Q: The target is methylmalonyl-CoA epimerase from Rhodospirillales: MTNKLPLSISDVGHISIAVPNLKEAQLFYSKTFGCEASETIDVPAQGIRMVYIFFNNIKIELMEPTNTSSPIQKFLDKNPTGGLHHICLTTNDAQTAKSKLLEDDIRILAAEKVTKGHHGRDIFFMHPKDALGTLIEIEQTDN

The starting nanobody, numbered sequentially like the target, is: QVQLQESGGGLVQAGGSLRLSCAASGNISALKHMGWYRQAPGKEREFVAAIFKSGFTRYADSVKGRFTISRDNAKNTVYLQMNSLKPEDTAVYYCASLLDDYWGQGTQVTVSS

Predicted complex (target, then binder):
Amino acid sequence: MTNKLPLSISDVGHISIAVPNLKEAQLFYSKTFGCEASETIDVPAQGIRMVYIFFNNIKIELMEPTNTSSPIQKFLDKNPTGGLHHICLTTNDAQTAKSKLLEDDIRILAAEKVTKGHHGRDIFFMHPKDALGTLIEIEQTDN
Amino acid sequence: QVQLQESGGGLVQAGGSLRLSCAASGNISALKHMGWYRQAPGKEREFVAAIFKSGFTRYADSVKGRFTISRDNAKNTVYLQMNSLKPEDTAVYYCASLLDDYWGQGTQVTVSS
């Protein structure tokens, strides 16, 4: 039996948008769309702080860099007004998902490292050159 | 880590009422933004209602005016009061922590004509 695709994907976990100023972006979403937002979440390991904007079936992750070494700062240097950064897909078995992708010659960013999201769950990113130019985050769910 | 447990489902005649409960244990901070979803056999899971830390609530159009979401922080419990139930409300109802994506096991609601 093959361990090939497709992956066992549960849901779209979030869509992530990098912004130059988190408070201004949050206000824009609140004023324009009437959305509720989470508290601000610091994620020092990734060099960002973020909020979720809640929609009925999906949440938008707005994130700003917290230092000049952040990958998000590098994204904003090329996209100074902000923009769509990545899409998160969830799985109940991120380790198996990672193994299947590697066996199918799909590059995984920093594959040798164990990376945790702000929830403490395992995450990894597929390289955009192997994902139709899209940065895709795969996130482990607990259930 | 949060565990969510729904209760209060059952069989009810059309026009009747049920109150669902979602009890949370573990990391209580996950209760700030909570939602109810439902899934009928052969259909996609759909949004029913949400209650946010702010106290604001949101409802799907199909349940607005009939269902009420509420929260009792002292009991770490979220409720869904369902009135004027219709056969179309038949589904497994799930509560969820919107911030952390924790889901309960679900409780069956069956509305007979």

A: All structures and binding effects here are computed predictions, not measurements.

Q: The first variant changes binder Ser29 to Phe and His33 to Tyr in CDR1, Lys53 to Trp in CDR2, and Asp100 to Tyr in CDR3. On the target, Ser29 has no steady partner, His33 contacts Ser38, Phe54 and Glu39, Lys53 salt-bridges Glu39, and Asp100 hydrogen-bonds to His119 and Arg121. Verdict?

A: Predicted to be strongly detrimental, with no reliable pose. Four aromatics replace polar side chains, plausibly costing the pairings with target Glu39 and His119.

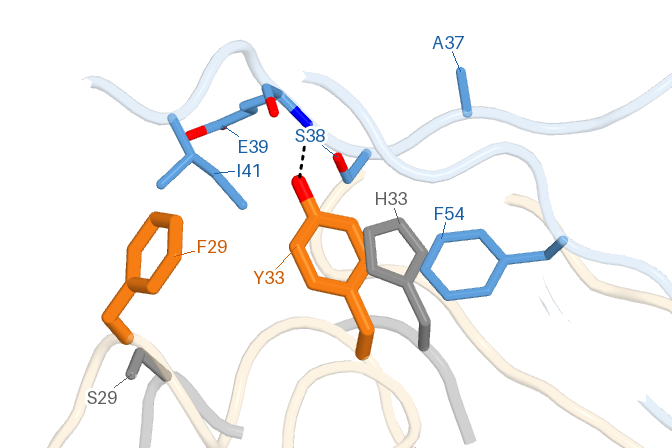
His33 to Tyr and Ser29 to Phe near target Ser38, Glu39 and Phe54, with old side chains gray, new ones orange and target residues blue. The close-ups each come from a single predicted structure, whose polar contacts are dashed; the text follows the consensus of the predictions, so the two can differ.

Q: Binder Ser54, in CDR2, hydrogen-bonds to target Glu36, and Leu99, in CDR3, rests on target Tyr52. Does Ser54 to Phe with Leu99 to Phe make a stronger binder?

A: No, a far weaker one is predicted, and its placement is uncertain. One ring removes a hydrogen-bonding hydroxyl, and the other may be too bulky.

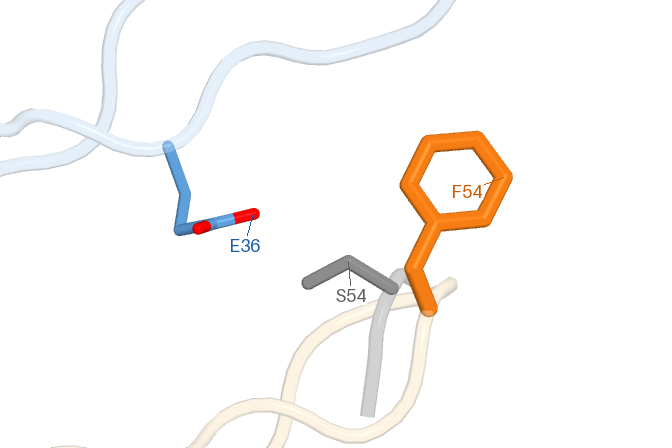
Ser54 to Phe beside target Glu36, overlaid on the reference pose.

Q: Next come Lys53 to Phe, Ser54 to Glu, Leu99 to Val and Asp101 to Gly. The old residues meet target Glu39, Glu36, Tyr52 and Lys59, respectively. Is binding impaired?

A: Yes, predicted binding is impaired, and no dependable pose emerges. Lys53 and CDR3's Asp101 both supply salt bridges that the replacements cannot, and the new glutamate may repel target Glu36.

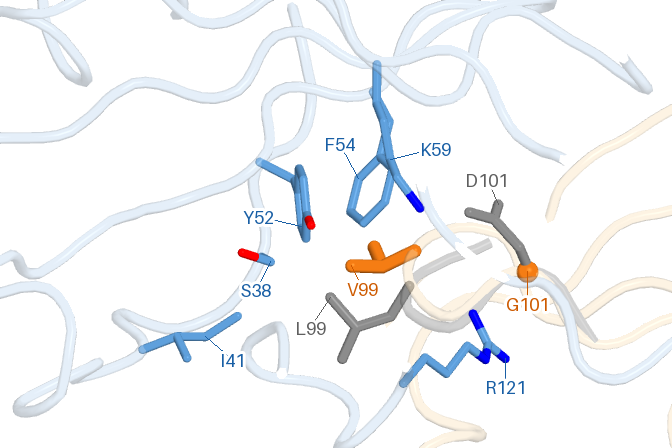
Leu99 to Val and Asp101 to Gly near target Tyr52, Phe54 and Lys59, overlaid on the reference pose.

Q: Binder Arg58, in CDR2, hydrogen-bonds to target Asn56 and the Phe54 backbone. Does affinity improve with Arg58 to His, plus Lys53 to Arg, Leu99 to Glu and Asp101 to Trp at the contacts with target Glu39, Tyr52 and Lys59?

A: No, predicted affinity drops sharply. The complex is unsettled, but a charge against target Tyr52 and the loss of Lys59's partner are plausible costs.

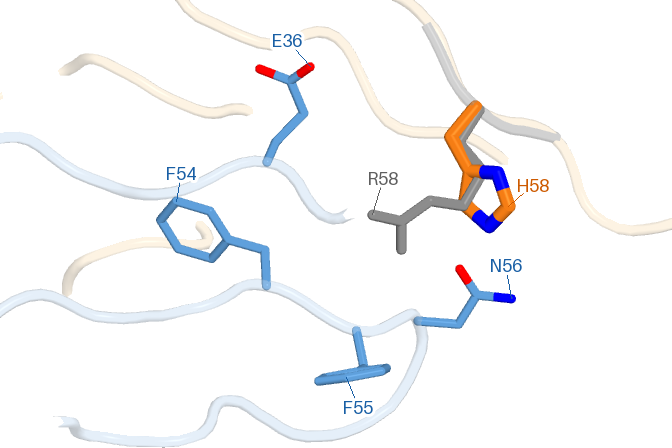
Arg58 to His near target Glu36, Phe54 and Asn56, overlaid on the reference pose.

Q: Binder Ser54 and Phe56, in CDR2, touch target Glu36. In CDR3, Leu98 lies on target Phe54 and bonds to Lys59 through its backbone, while Leu99 meets Tyr52. Would Ser54 to Thr, Phe56 to Arg, Leu98 to Lys and Leu99 to Phe hold more firmly?

A: No, much less firmly in the prediction, with no trustworthy arrangement. Altering both leucines may disturb packing on the target's aromatic rings.

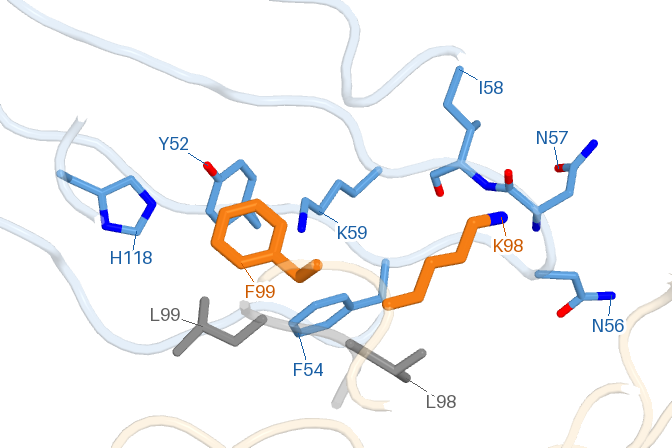
Leu99 to Phe and Leu98 to Lys near target Tyr52, Phe54 and Lys59, overlaid on the reference pose.

Q: Binder Asp100 bonds to target His119 and Arg121, and Asp101 to Lys59. Does Asp100 to Glu with Asp101 to Glu weaken the interaction?

A: Yes, the modelled interaction weakens greatly and loses its defined pose. Charge is preserved, so the extra length probably misfits at one or both positions.

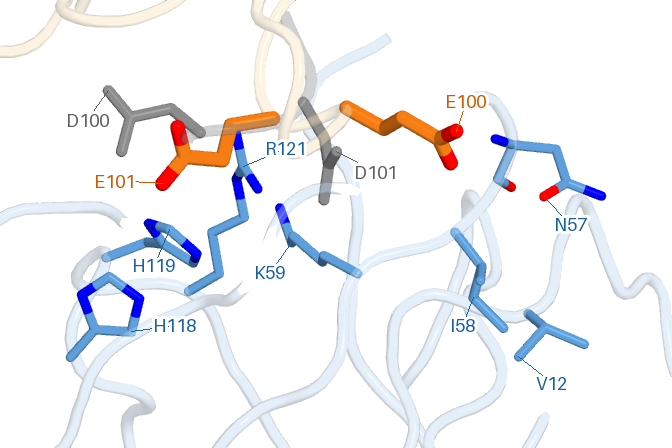
Asp101 to Glu and Asp100 to Glu near target Lys59, His119 and Arg121, overlaid on the reference pose.

Q: Verdict on Arg58 to Lys with Asp101 to Ala, where the old residues bond to target Phe54 and Asn56, and to Lys59, respectively?

A: Predicted to be detrimental, with the placement in doubt. Alanine offers target Lys59 no polar partner, a likely cost.

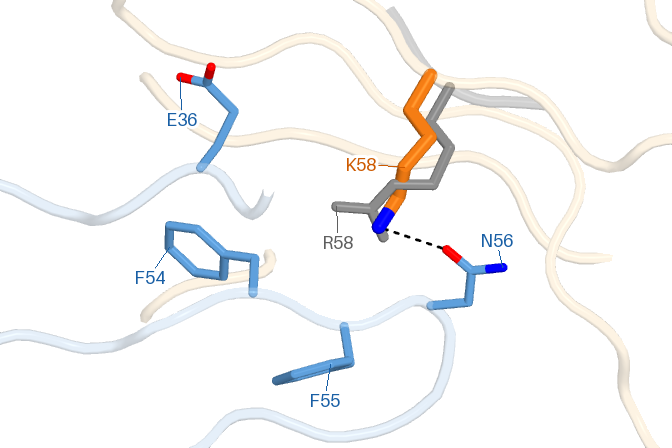
Arg58 to Lys near target Glu36, Phe54 and Asn56.

Q: In CDR1, Lys32 salt-bridges target Glu39, and His33 hydrogen-bonds to it. Binder Phe56 leans on target Glu36, and Arg58 reaches Phe54 and Asn56. Do Lys32 to Tyr, His33 to Ile, Phe56 to Arg and Arg58 to His make a stronger binder?

A: No, far weaker by prediction, with no convincing pose. Stripping two partners from target Glu39 may explain it.

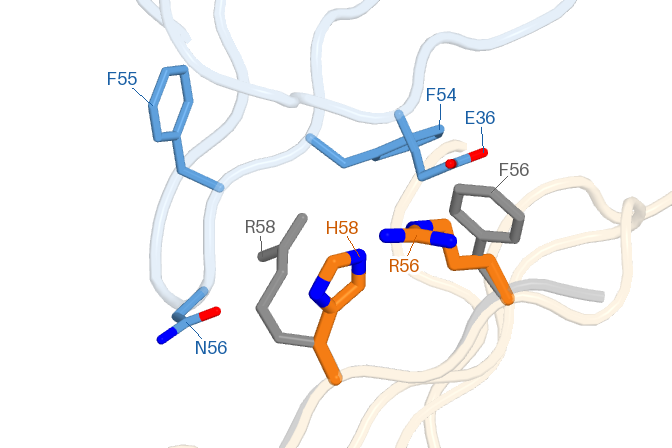
Arg58 to His and Phe56 to Arg near target Glu36, Phe54 and Asn56, overlaid on the reference pose.

Q: Does Phe56 to Leu with Leu98 to Arg impair binding? The old residues lie against target Glu36 and Phe54, respectively, and Leu98's backbone bonds to Lys59.

A: No, predicted binding improves, and this becomes the reference. Binder Leu56 still meets target Glu36. Arg98 keeps leucine's contacts and adds hydrogen bonds to the target backbone at Phe55 and Asn56. Framework Phe47 gains a backbone bond to target Asn57, while binder Arg58 loses its bond to Phe54. Arginine probably helps by packing with its stem and bonding with its tip, though neither replacement is isolated.

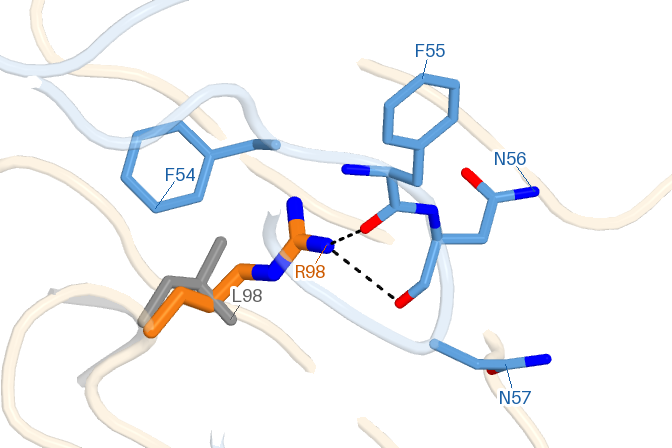
Leu98 to Arg beside target Phe54, Phe55, Asn56 and Asn57.

Q: Binder Phe52, in CDR2, covers target Glu36 and Phe54, while residues 99 to 101 engage target Tyr52, His119, Arg121 and Lys59. Does affinity improve with Phe52 to Leu, Leu99 to Glu, Asp100 to His and Asp101 to Tyr?

A: No, computed affinity falls steeply, and the pose is unreliable. Packing and charge pairing probably suffer together.

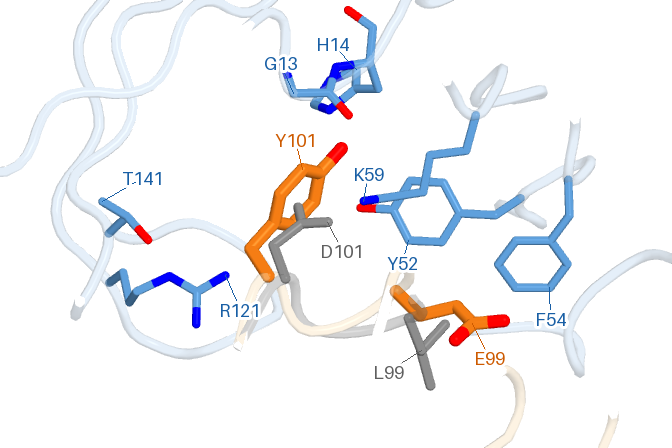
Asp101 to Tyr and Leu99 to Glu near target Tyr52, Lys59 and Arg121, overlaid on the reference pose.

Q: CDR2's Gly55 has no lasting contact, Arg98 engages target residues 54 to 56 and Lys59, and the CDR3 aspartates meet target His119, Arg121 and Lys59. Would Gly55 to Asp, Arg98 to Leu, Asp100 to Gly and Asp101 to Gly hold more firmly?

A: No, the expected hold is much looser, with no settled orientation. CDR3 loses three polar side chains, and consecutive glycines may leave it too flexible.

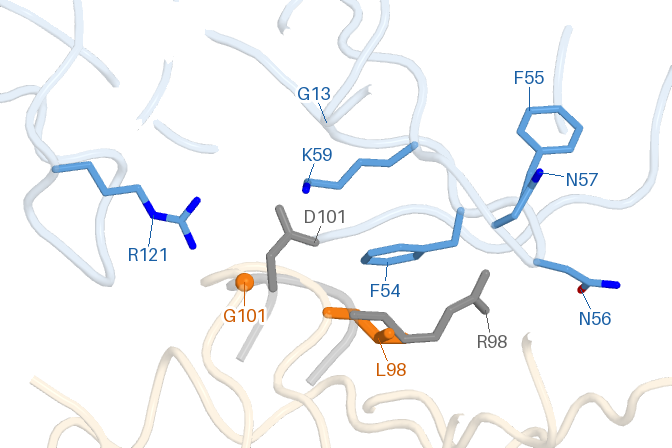
Arg98 to Leu and Asp101 to Gly near target Phe54, Asn56 and Lys59, overlaid on the reference pose.

Q: Binder Lys32 pairs with target Glu39, Ser54 grazes Glu36, Leu56 rests on Glu36, and CDR3's Tyr102 lies against Asp142. Do Lys32 to Glu, Ser54 to Asp, Leu56 to Phe and Tyr102 to Leu weaken the interaction?

A: Yes, severely in the prediction, leaving the pose undetermined. Two new acids facing target glutamates suggest repulsion.

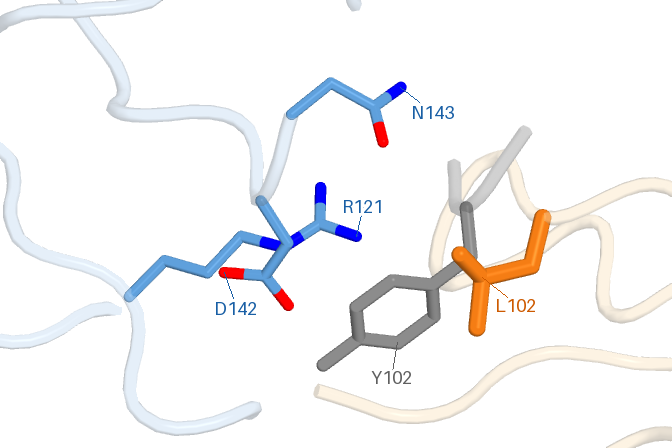
Tyr102 to Leu near target Arg121, Asp142 and Asn143.

Q: Verdict on Leu56 to Lys, Arg58 to Pro, Asp101 to Asn and Tyr102 to Val? On the target, Leu56 touches Glu36, Arg58 now bonds to the Gly34 backbone, Asp101 pairs with Lys59 but sits near acidic Glu139, and Tyr102 meets Asp142.

A: Predicted to be beneficial, making this the reference. Binder Lys56 salt-bridges target Glu36, and Asn101 hydrogen-bonds to both Lys59 and Glu139. Pro58 has no steady contact, and Val102 only brushes target Arg121, which gains a bond from binder Gln1. Arg98 loses its bond to target Asn56. Better charge matching may contribute, and Arg58 appears dispensable here.

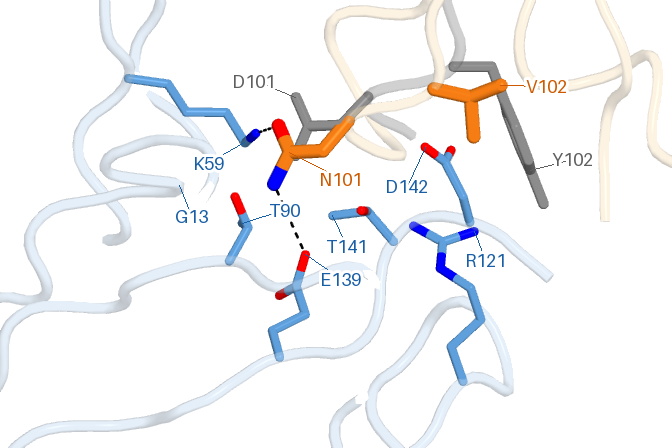
Asp101 to Asn and Tyr102 to Val near target Lys59, Arg121, Glu139 and Asp142.

Q: On the target, Lys56 pairs with Glu36, Leu99 rests on Tyr52, Asn101 bonds to Lys59 and Glu139, and Val102 skims Arg121. Do Lys56 to His, Leu99 to Val, Asn101 to Asp and Val102 to Tyr make a stronger binder?

A: Yes, stronger by prediction, and it becomes the reference. Binder Val99 keeps target Tyr52 and adds a backbone bond to Lys59. Asp101 restores its salt bridge, again near Glu139, and Tyr102 bonds to the target His119 backbone. Arg98 regains target Asn56, and framework Trp103 meets Asn143. His56 hardly reaches target Glu36, and binder Gln1 and Tyr37 lose their bonds to target Arg121 and Asn56. A better-seated CDR3 may outweigh these losses, so the previous variant's charge matching seems optional.

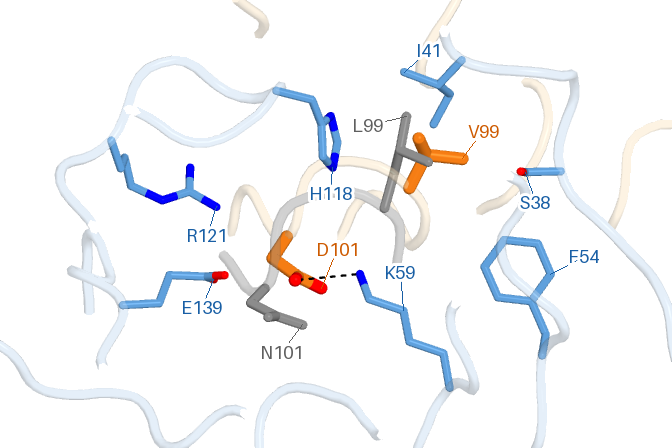
Leu99 to Val and Asn101 to Asp near target Phe54, Lys59 and Glu139.

Q: Do His33 to Phe, His56 to Phe, Arg98 to Leu and Asp101 to Gly impair binding? On the target, His33 contacts Ser38, Glu39 and Phe54, His56 grazes Glu36, Arg98 engages residues 54 to 56, and Asp101 pairs with Lys59.

A: Yes, predicted binding is badly impaired, with no credible pose. None of the new side chains can hydrogen-bond, which probably matters.

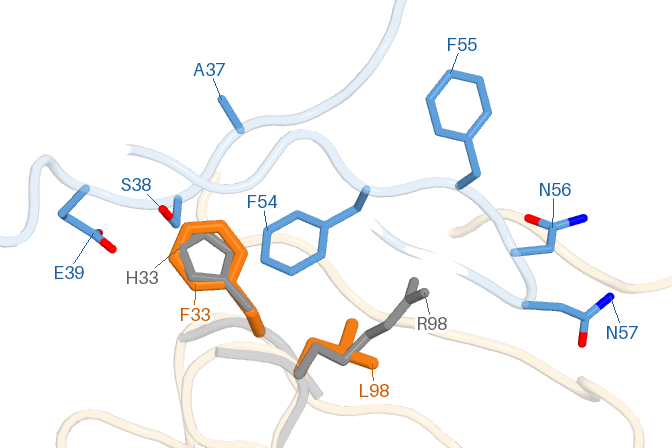
Arg98 to Leu and His33 to Phe near target Glu39, Phe54 and Asn56, overlaid on the reference pose.

Q: Does affinity improve with Lys53 to Pro, His56 to Phe, Arg98 to Leu and Val99 to Leu? These positions meet target Glu39, Glu36, residues 54 to 56, and Tyr52 with Lys59, respectively.

A: No, predicted affinity drops heavily, and placement is unclear. Three replacements restore starting residues, likely surrendering earlier gains, while proline removes a salt bridge and may distort CDR2.

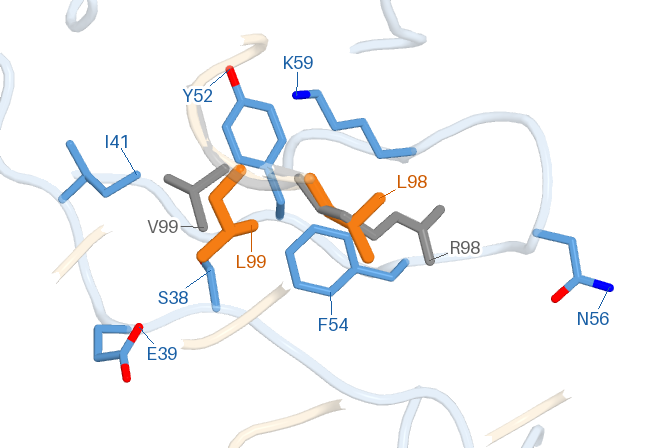
Arg98 to Leu and Val99 to Leu near target Tyr52, Phe54 and Lys59, overlaid on the reference pose.

Q: Binder His33 lies on target Ser38 and Phe54 and bonds to Glu39, while Asp101 salt-bridges Lys59. Would His33 to Tyr with Asp101 to Gly hold more firmly?

A: No, far less firmly in the model. Tyr33 keeps the packing but bonds to target Glu39's backbone instead. Gly101 merely skims target Arg121 and Asp142. Binder Val99 loses its bond to Lys59, though Trp103 gains a backbone bond to Asp142. Losing two links to target Lys59 seems costly, but tyrosine may share responsibility.

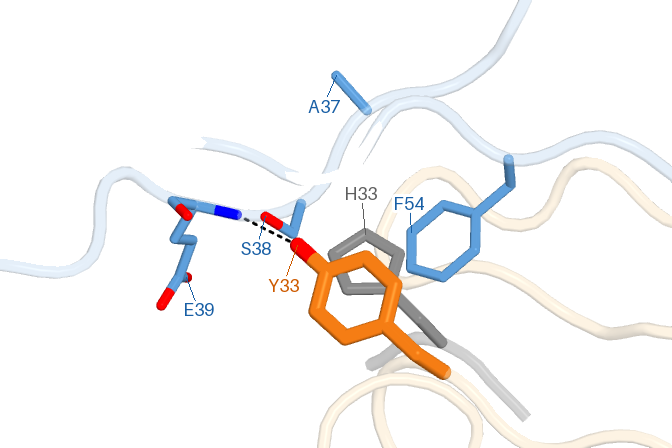
His33 to Tyr beside target Ala37, Ser38, Glu39 and Phe54.

Q: Which design is best overall?

A: The reference carrying Phe56 to His, Arg58 to Pro, Leu98 to Arg and Leu99 to Val. It is predicted to bind far better than the start, with a confidently modelled interface: QVQLQESGGGLVQAGGSLRLSCAASGNISALKHMGWYRQAPGKEREFVAAIFKSGHTPYADSVKGRFTISRDNAKNTVYLQMNSLKPEDTAVYYCASRVDDYWGQGTQVTVSS

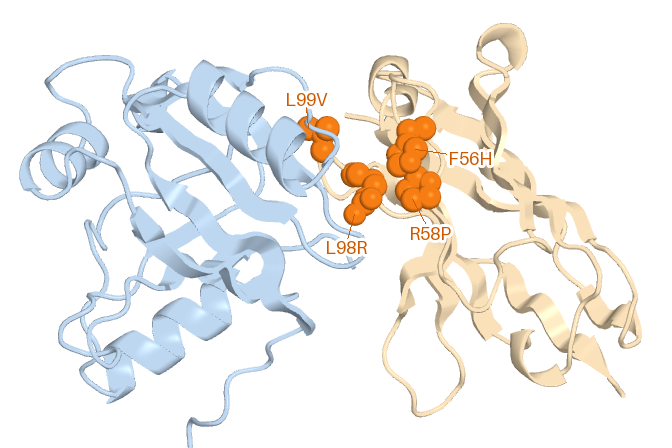
The final complex, with the target pale blue, the binder pale orange and side chains that differ from the start as orange spheres.

Q: What does this target want from a binder?

A: The predictions favor Lys32, His33 and Lys53 around target Glu39, with Phe52 covering target Glu36 and Phe54, and a small hydroxyl at binder position 54. In the framework, Arg45 pairs with target Asp11, Phe47 meets Asn56 and Asn57, and Trp103 meets Asn143.

In CDR3, they favor arginine at 98 to pack on target Phe54 and bond to the nearby backbone, and a compact aliphatic residue at 99 against target Tyr52. Asp100 stays by target Arg121, position 101 suits aspartate or asparagine facing target Lys59, and Tyr102 reaches the His119 backbone. Positions 56 and 58 are more permissive.

Since replacements always come in groups, individual effects remain inferences. The predictions disfavor acids facing target Glu36 or Glu39, replacing His33, aromatic or charged residues at 99, and lengthening or removing the short polar side chains at 100 and 101.